# Designing a minibinder against a Nitrososphaeria ODP domain-containing protein

The target, an ODP domain-containing protein from Nitrososphaeria: MSTGRRKFKFIMTPHVHHWDSMMIFEETTKSLFTSDLFIQPGDNKPVSSDDLSESMVKLYQAVGIFASEQPVRQTVQRLARLKPEMVYPMHGSCFDSSMFPKYEDALMKNQFAFTNMLLGQKLEVS

The starting binder, 89 residues long: GMNIDVEVIVFEENGITVYRITVKLIVNGKPAEITFEVWKENGKPYYKVLKLTDLFEKIEGAEYSKDEKYPEVTVTFIPKDGYEFEVIQ

Backbone model:
């Protein structure tokens, strides 16, 4: 019997940020790989208990990779139901389940999408 | 550090949405790759393996979740005897 077998859940996350985006949940360790979701700038520690949610939101506001907040917010709520024990974004620090609510709250409460700029609306930088 | 990377190509064939998924990960310190396709026909899930690095015995099952708007696909990766995933650090 193989001791290394692992069950992977591939989660379709359309418009977070690509229309065909996908994330991975590994069911044994409850590890969530979120690609461009939850990324933060800088050379932070590989795993951090620091609240980097403000840095994350500022990065999204500056780079503008999300067309709309609603698909992101819906996706975060779907991911919360998996009860991940660790989250591994593509860039920045990984964080555990105790920190997940802080990153979720930041995405639920802040504006970071540039939908109006895609339609010729004025971009406001704060 | 250890990484897992996923790429997906979504296409339609005869009115059926097909997900072609490539996963790159580390098994016993070595890079490994799996490419497979998953789809549904008449509510029933199917899969086909396109590429499987020599470190794997097989993959099992492709099961869609009940969430029809945002489907989740669960697949079991089975390495050869004596190999273990190093996906999570």
């Amino acid at each position: 019997m193989s001791t290394g077998r692992r069950k992977f859940k591939f989660i379709m996350t359309p418009h977070v940020h690509h229309w065909d985006s996908m994330m991975i949940f590994e069911e044994t360790t409850k590890s969530l790989f979120t690609s461009d979701l939850f990324i933060q700038p800088g050379d932070n520690k590989p795993v951090s208990s620091d609240d980097l949610s403000e840095s994350m939101v500022k990065l999204y506001q500056a780079v503008g990779i999300f067309a709309s907040e609603q698909p992101v917010r819906q996706t975060v709520q779907r991911l919360a139901r998996l009860k991940p024990e660790m989250v591994y974004p593509m860039h920045g620090s990984c964080f555990d389940s105790s920190m997940f609510p802080k990153y979720e709250d930041a995405l639920m409460k802040n504006q970071f999408a540039f939908t109006n700029m895609l339609l010729g609306q004025k971009l406001e930088v704060s | 550090g250890m990484n897992i990377d996923v790429e997906v190509i979504v296409f339609e064939e005869n009115g059926i949405t097909v997900y072609r998924i490539t996963v790159k990960l580390i098994v016993n310190g070595k890079p490994a790759e799996i490419t497979f396709e998953v789809w549904k026909e008449n509510g029933k899930p199917y899969y086909k393996v396109l590429k499987l690095t020599d470190l794997f015995e097989k993959i099992e099952g492709a099961e869609y979740s009940k969430d029809e708007k945002y489907p989740e696909v669960t697949v079991t990766f089975i390495p050869k005897d004596g190999y273990e995933f190093e996906v999570i650090q």

The site centers on the target's Arg6 to Met12 stretch, which pairs backbone to backbone with binder strand 7. Beside it lie the target's Met22, Ile24 and Phe33, and a helix bearing Gln74 and Arg78. All structures and binding effects here are computed estimates that only experiments could confirm. Each variant is compared with its parent, the best design up to that point.

## Strand 7 and the neighboring hydrophobic face

For binding to the target, Pro71Trp with Pro79Leu and Phe85Ala is predicted to be detrimental. In the parent, the prolines touch target Met12 and Gly4, while Phe85 rests against target Gly4, Arg6 and Phe8. The variant cannot be placed reliably. Removing that ring is a plausible cause, but the replacements cannot be separated.

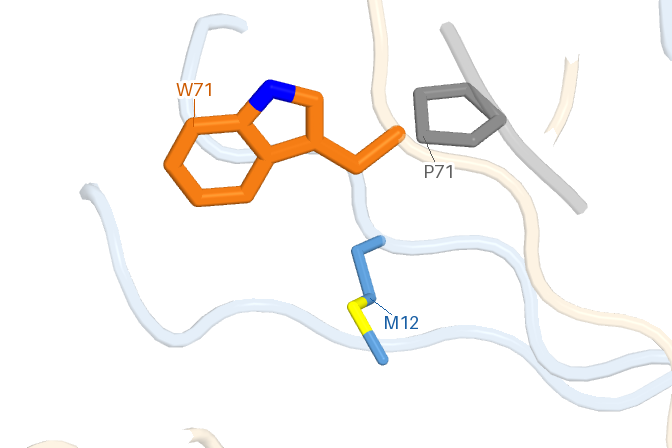
Pro71Trp beside target Met12, with the old side chain gray, the new one orange and target residues blue. These views use one predicted model apiece and draw its polar contacts as dashes; the text follows the consensus of the predictions, so the two can differ.

Predicted binding after Phe36Leu, Ile78Leu and Phe85Leu is reduced. The original residues meet target Phe10, Arg5 and the Gly4/Arg6/Phe8 patch, respectively. Again no dependable pose emerges. Leucine stays hydrophobic but lacks a flat aromatic face, which may matter here.

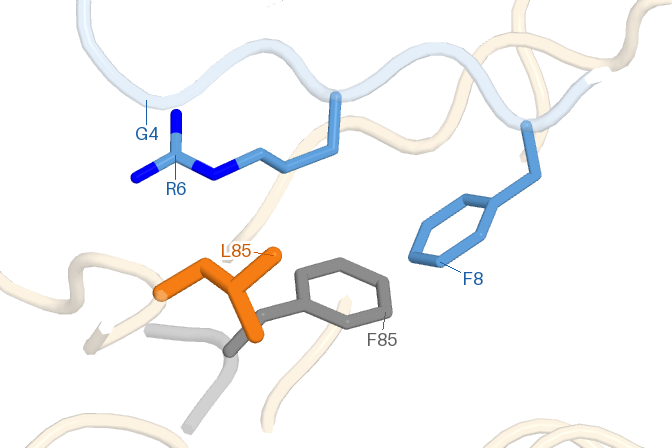
Phe85Leu with target Gly4, Arg6 and Phe8.

Val73Ile, in strand 7, seems to help modelled binding a great deal. Both residues make the same backbone hydrogen bond with target Phe10, so the contacts don't explain the gain. Isoleucine keeps the β-branching that suits a strand, and its extra carbon may improve local packing. This variant becomes the parent.

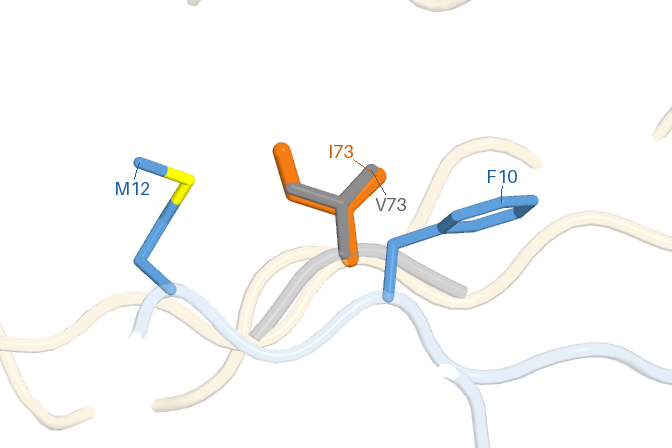
Val73Ile with target Phe10 and Met12.

On this prediction, Leu25Phe in strand 2 would make binding much weaker. Leucine only grazes target Phe8, and phenylalanine finds no lasting contact. Binder residues Ile4, Val6 and Val8 also lose target Ile24, Met22 and Asp20, respectively, suggesting that the larger ring displaces strand 1.

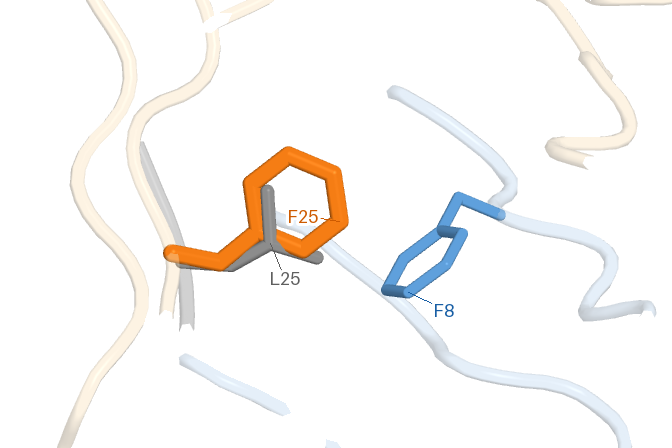
Leu25Phe near target Phe8.

Met2Pro with Val6Ala is computed to be beneficial. Pro2 keeps methionine's contact with target Phe33 and adds target Tyr88, while binder Val87 also reaches Phe33. Ala6 retains target Ile24 but gives up Phe10 and Met22. A stiffer N-terminus or a less crowded strand 1 could be responsible. Both replacements carry forward.

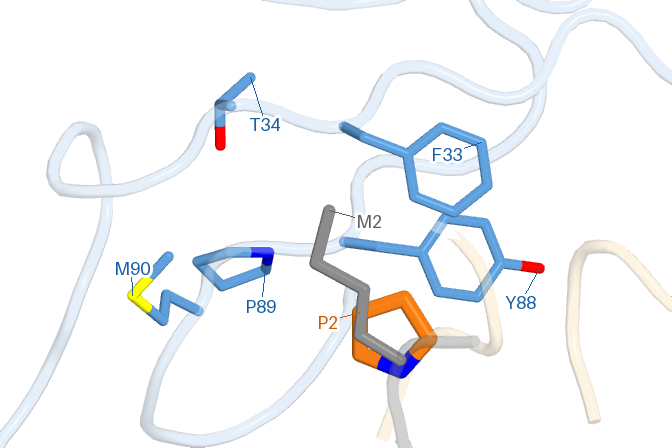
Met2Pro with target Phe33, Thr34, Tyr88, Pro89 and Met90.

With Glu7Tyr and Phe36Tyr, expected binding is sharply reduced. Position 7 still just brushes target Met22, and position 36 still lies against target Phe10. Contacts are even gained elsewhere, leaving the drop unexplained. One possibility is that Tyr36 buries a hydroxyl without a partner.

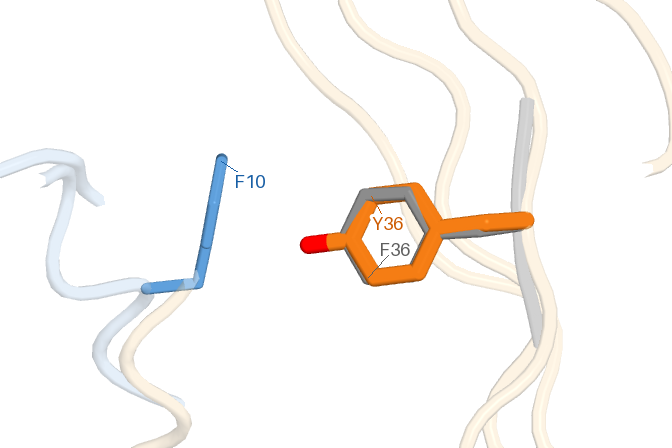
Phe36Tyr beside target Phe10.

The combination of Glu72Met, Phe77Leu and Phe85Gly seems to hurt predicted binding badly. Met72 cannot form glutamate's salt bridges with target Lys9 and Arg78. Leu77 keeps target Phe8 but loses Phe10, and Gly85 trades the ring's packing for a backbone bond to target Ser2. The binder shifts, with its Pro2 and Ile4 losing hydrophobic contacts. Any of these losses could contribute.

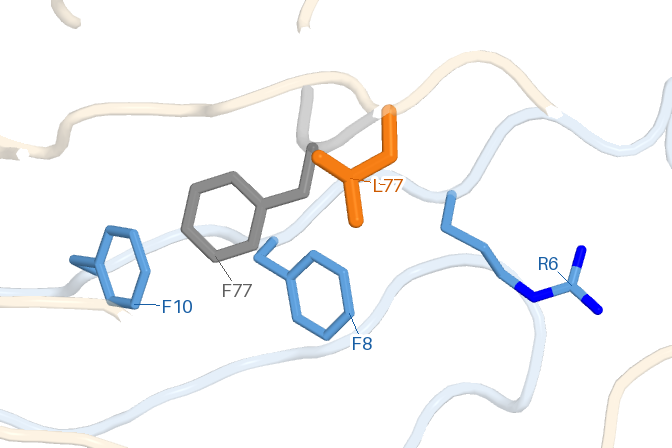
Phe77Leu with target Arg6, Phe8 and Phe10.

Val8Lys, Val23Glu and Tyr70Trp together would make binding much weaker in the model. In the parent, Val8 touches target Asp20 and Met22, Val23 meets target Phe10, and Tyr70 lies on target Pro14 and Arg78. No credible pose remains. Charges on a hydrophobic face are likely costly, though the bulkier tryptophan may share the blame.

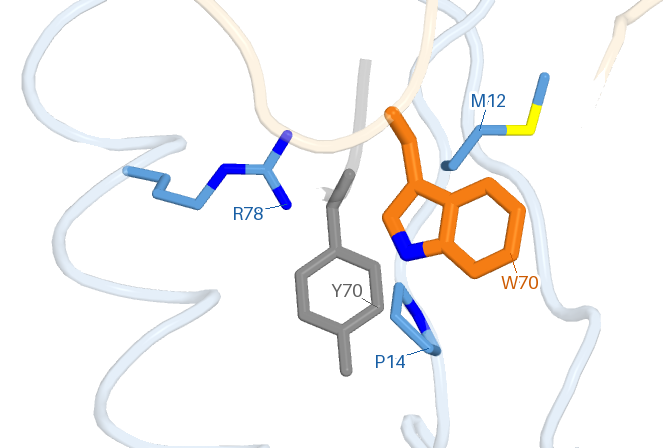
Tyr70Trp with target Met12, Pro14 and Arg78.

Ile73Val with Ile78Thr and Tyr83Phe is predicted to be strongly detrimental. Position 73 keeps its backbone bond to target Phe10, Thr78 still touches target Arg5, and position 83 loses only a faint contact with target Gly4. Binder Tyr70 gains a hydrogen bond to target Gln74. These changes explain little, but undoing the helpful Val73Ile is the natural suspect.

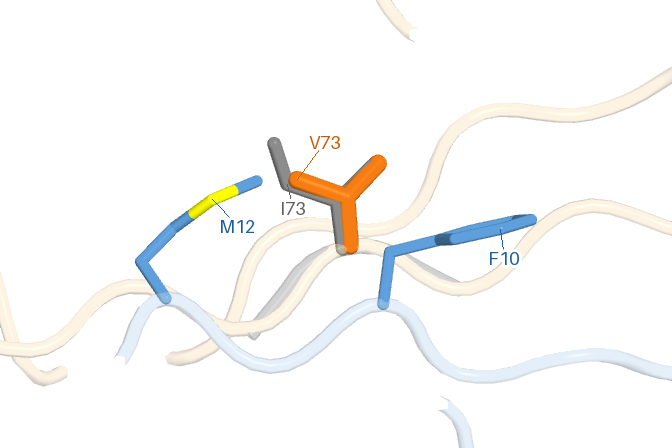
Ile73Val with target Phe10 and Met12.

## The rim and the strand pairing

Computed binding after Val10Ile is essentially unchanged. Either side chain sits against target Trp19, so the extra carbon in strand 1 apparently fits without adding anything. The parent keeps valine.

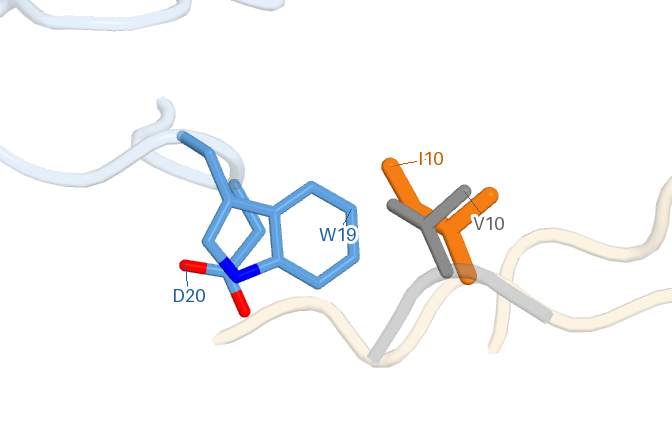
Val10Ile with target Trp19 and Asp20.

Pro79Leu alone seems not to matter for predicted binding. Leucine has the backbone NH that proline lacks, and it adds a backbone hydrogen bond with target Gly4. Binder Val87 loses target Phe33, however, which may offset the longer pairing. The parent stands.

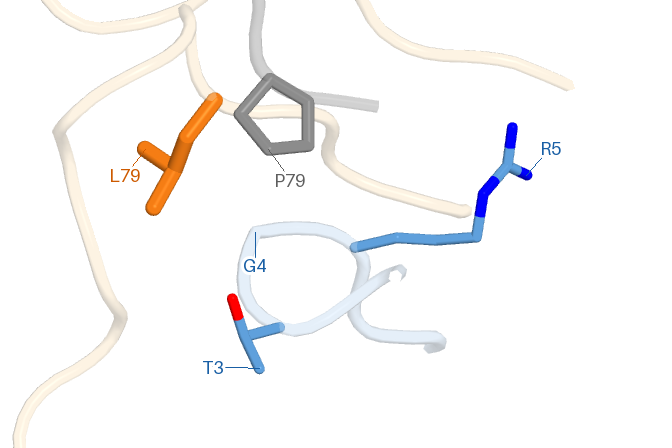
Pro79Leu with target Thr3, Gly4 and Arg5.

On this prediction, Glu60Asp with Glu72Phe would make binding weaker. The shorter Asp60, in strand 5, loses the salt bridge to target Arg5. Phe72 packs against target Lys9, Ile11, Arg78 and Leu82, but cannot pair with the charges of Lys9 and Arg78. That packing, plus a new hydrogen bond from binder Thr74 to Lys9, apparently fails to compensate.

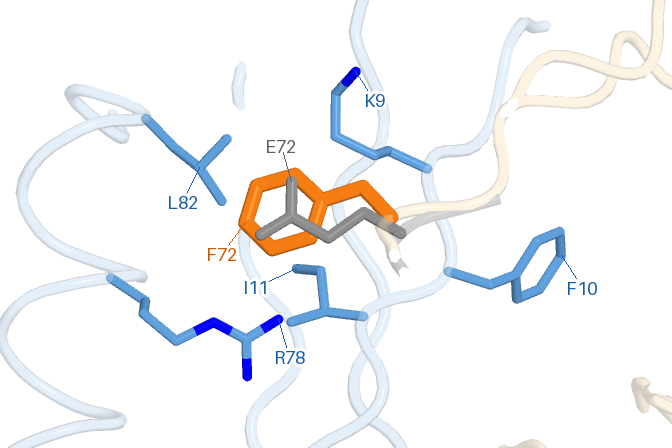
Glu72Phe with target Lys9, Phe10, Ile11, Arg78 and Leu82.

Val75Phe with Pro79Leu is computed to be neutral. Phe75 keeps the backbone bond to target Phe8 but loses valine's packing on Phe10. Leu79 again bonds to target Gly4, binder Glu84 and Phe85 reach target Thr3, and binder Val87 leaves target Phe33. Gains and losses may cancel, and neither replacement is kept.

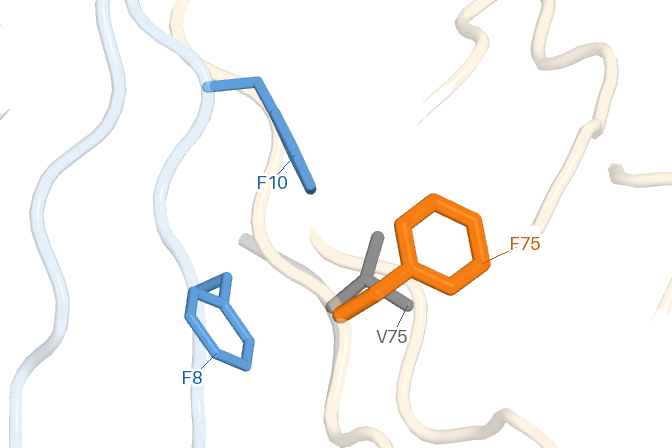
Val75Phe with target Phe8 and Phe10.

Modelled binding after Glu7Asp is about the same. Both acids only skim target Met22, so length probably matters little here. Glu7 stays.

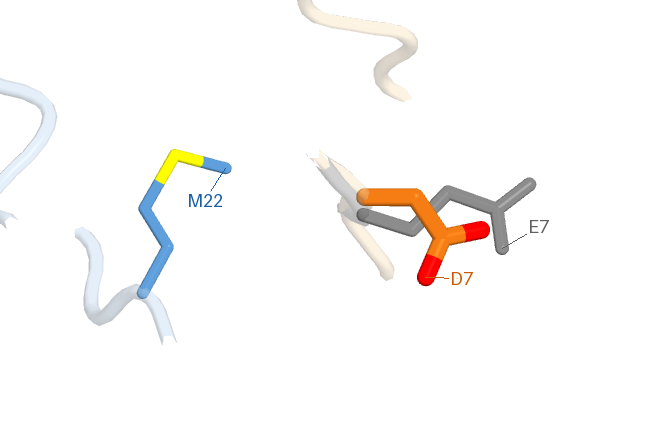
Glu7Asp near target Met22.

## Strand 1 and the loops flanking strand 7

Ala6Val, Pro79Glu and Val87Lys together seem to hurt predicted binding severely. Glu79 gains hydrogen bonds to target Gly4 and a salt bridge to target Arg6, and Val6 picks up target Phe33. But Lys87 loses Phe33, and the binder moves: its Pro2 also leaves Phe33, and its Ile4 leaves target Phe8 and Ile24. The new polar contacts appear to be poor compensation for that hydrophobic seating.

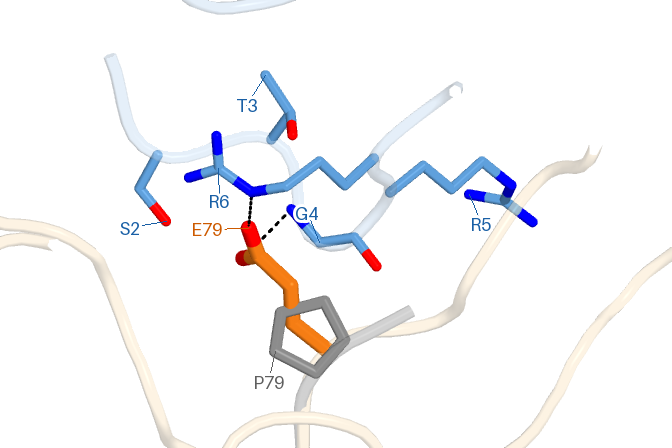
Pro79Glu with target Ser2 through Arg6, the old binder laid onto the new pose.

Val8Ile with Tyr70Phe would make binding weaker, by this estimate. Ile8 adds target Met12 to its contacts with Asp20 and Met22, while Phe70 keeps target Pro14 and Arg78. No contact loss accounts for the result. Crowding at position 8 or the missing hydroxyl at 70 could be involved.

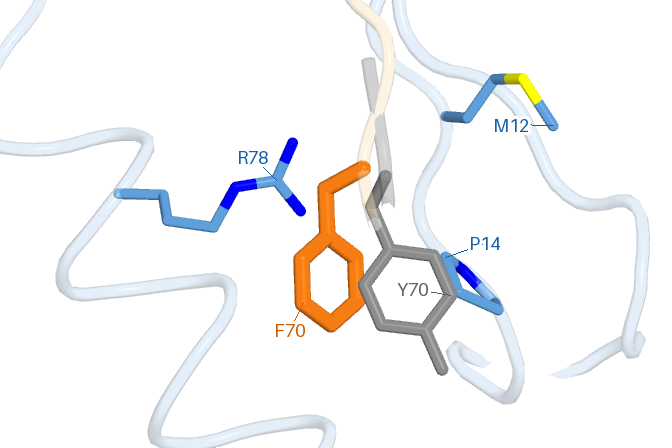
Tyr70Phe with target Met12, Pro14 and Arg78.

For binding, Asp5Glu with Pro71Ile and Pro79Leu is predicted to be beneficial. Glu5 remains peripheral, near target Ile24. Ile71 preserves the backbone bond and packing with target Met12, and Leu79 adds its bond to target Gly4. Binder Asp67 gains a salt bridge to target Arg78 and Ala6 reaches target Phe10, while binder Pro2, Val8 and Val87 each shed some contact.

Because Pro79Leu was neutral alone, the gain probably involves the other replacements, perhaps because isoleucine suits a strand better than proline does. All three carry forward.

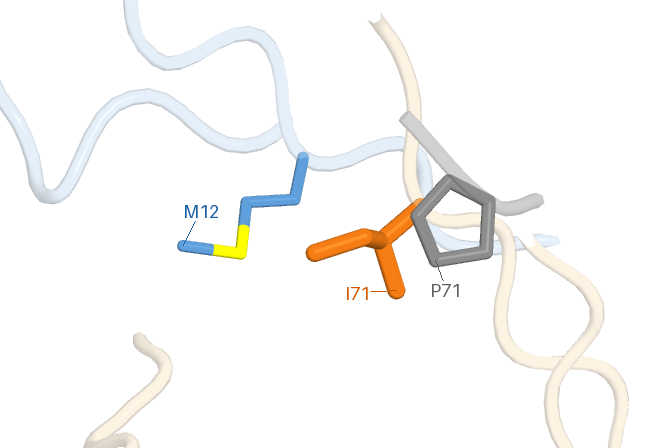
Pro71Ile beside target Met12.

Expected binding after Glu7Ser and Phe85Trp is effectively unchanged. Ser7 is only fleetingly near target Asp20 and Met22. Trp85 keeps target Gly4, Arg6 and Phe8, loses Arg5 and hydrogen-bonds to the Gly4 backbone. Another aromatic ring thus seems acceptable here, but the parent is retained.

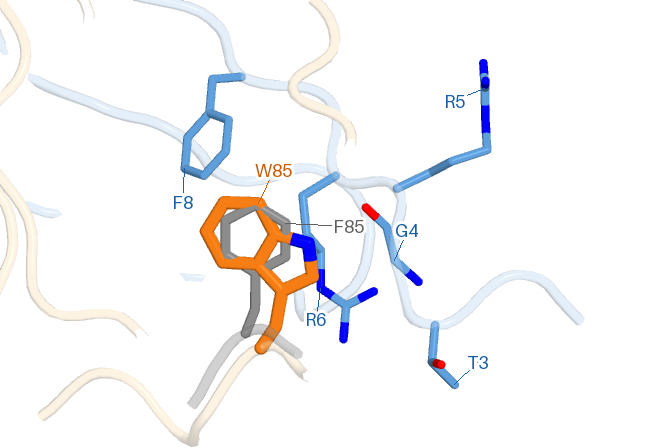
Phe85Trp with target Thr3, Gly4, Arg5, Arg6 and Phe8.

## The interface as a whole

The best design carries Met2Pro, Asp5Glu, Val6Ala, Pro71Ile, Val73Ile and Pro79Leu. It has a confidently modelled interface and is predicted to bind far better than the starting binder.

Its sequence: GPNIEAEVIVFEENGITVYRITVKLIVNGKPAEITFEVWKENGKPYYKVLKLTDLFEKIEGAEYSKDEKYIEITVTFILKDGYEFEVIQ

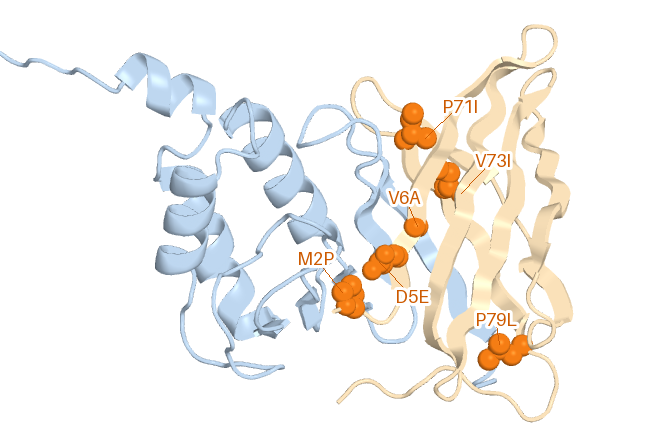
The final complex, with the target pale blue, the binder pale orange and side chains that differ from the start as orange spheres.

The predictions favor a binder strand whose positions 71, 73, 75, 77 and 79 pair with the backbone of target Met12, Phe10, Phe8, Arg6 and Gly4. Isoleucine at 73 is the clearest single gain. Ile71 and Leu79 are supported only as part of a combination.

Alongside that strand, the predictions favor compact nonpolar binder residues (Pro2, Ile4, Ala6, Val8 and Val23) against target Phe8, Phe10, Met22, Ile24 and Phe33. They also favor keeping phenylalanine at binder positions 36 and 77, an aromatic ring at 85 and tyrosine at 70, which in the final model hydrogen-bonds to target Thr75. Binder Glu60, Asp67 and Glu72 supply the acidic partners for target Arg5, Lys9 and Arg78. These preferences rest largely on combined replacements.

Binder position 7 tolerates small polar residues, and position 10 accepts valine or isoleucine. The predictions argue against a bulky ring at 25 and, less directly, against charges at 8 and 23, removing the ring at 85, or giving up salt bridges for packing. Extra contacts appear to be worth little when they come with strand 1 slipping off its hydrophobic patch.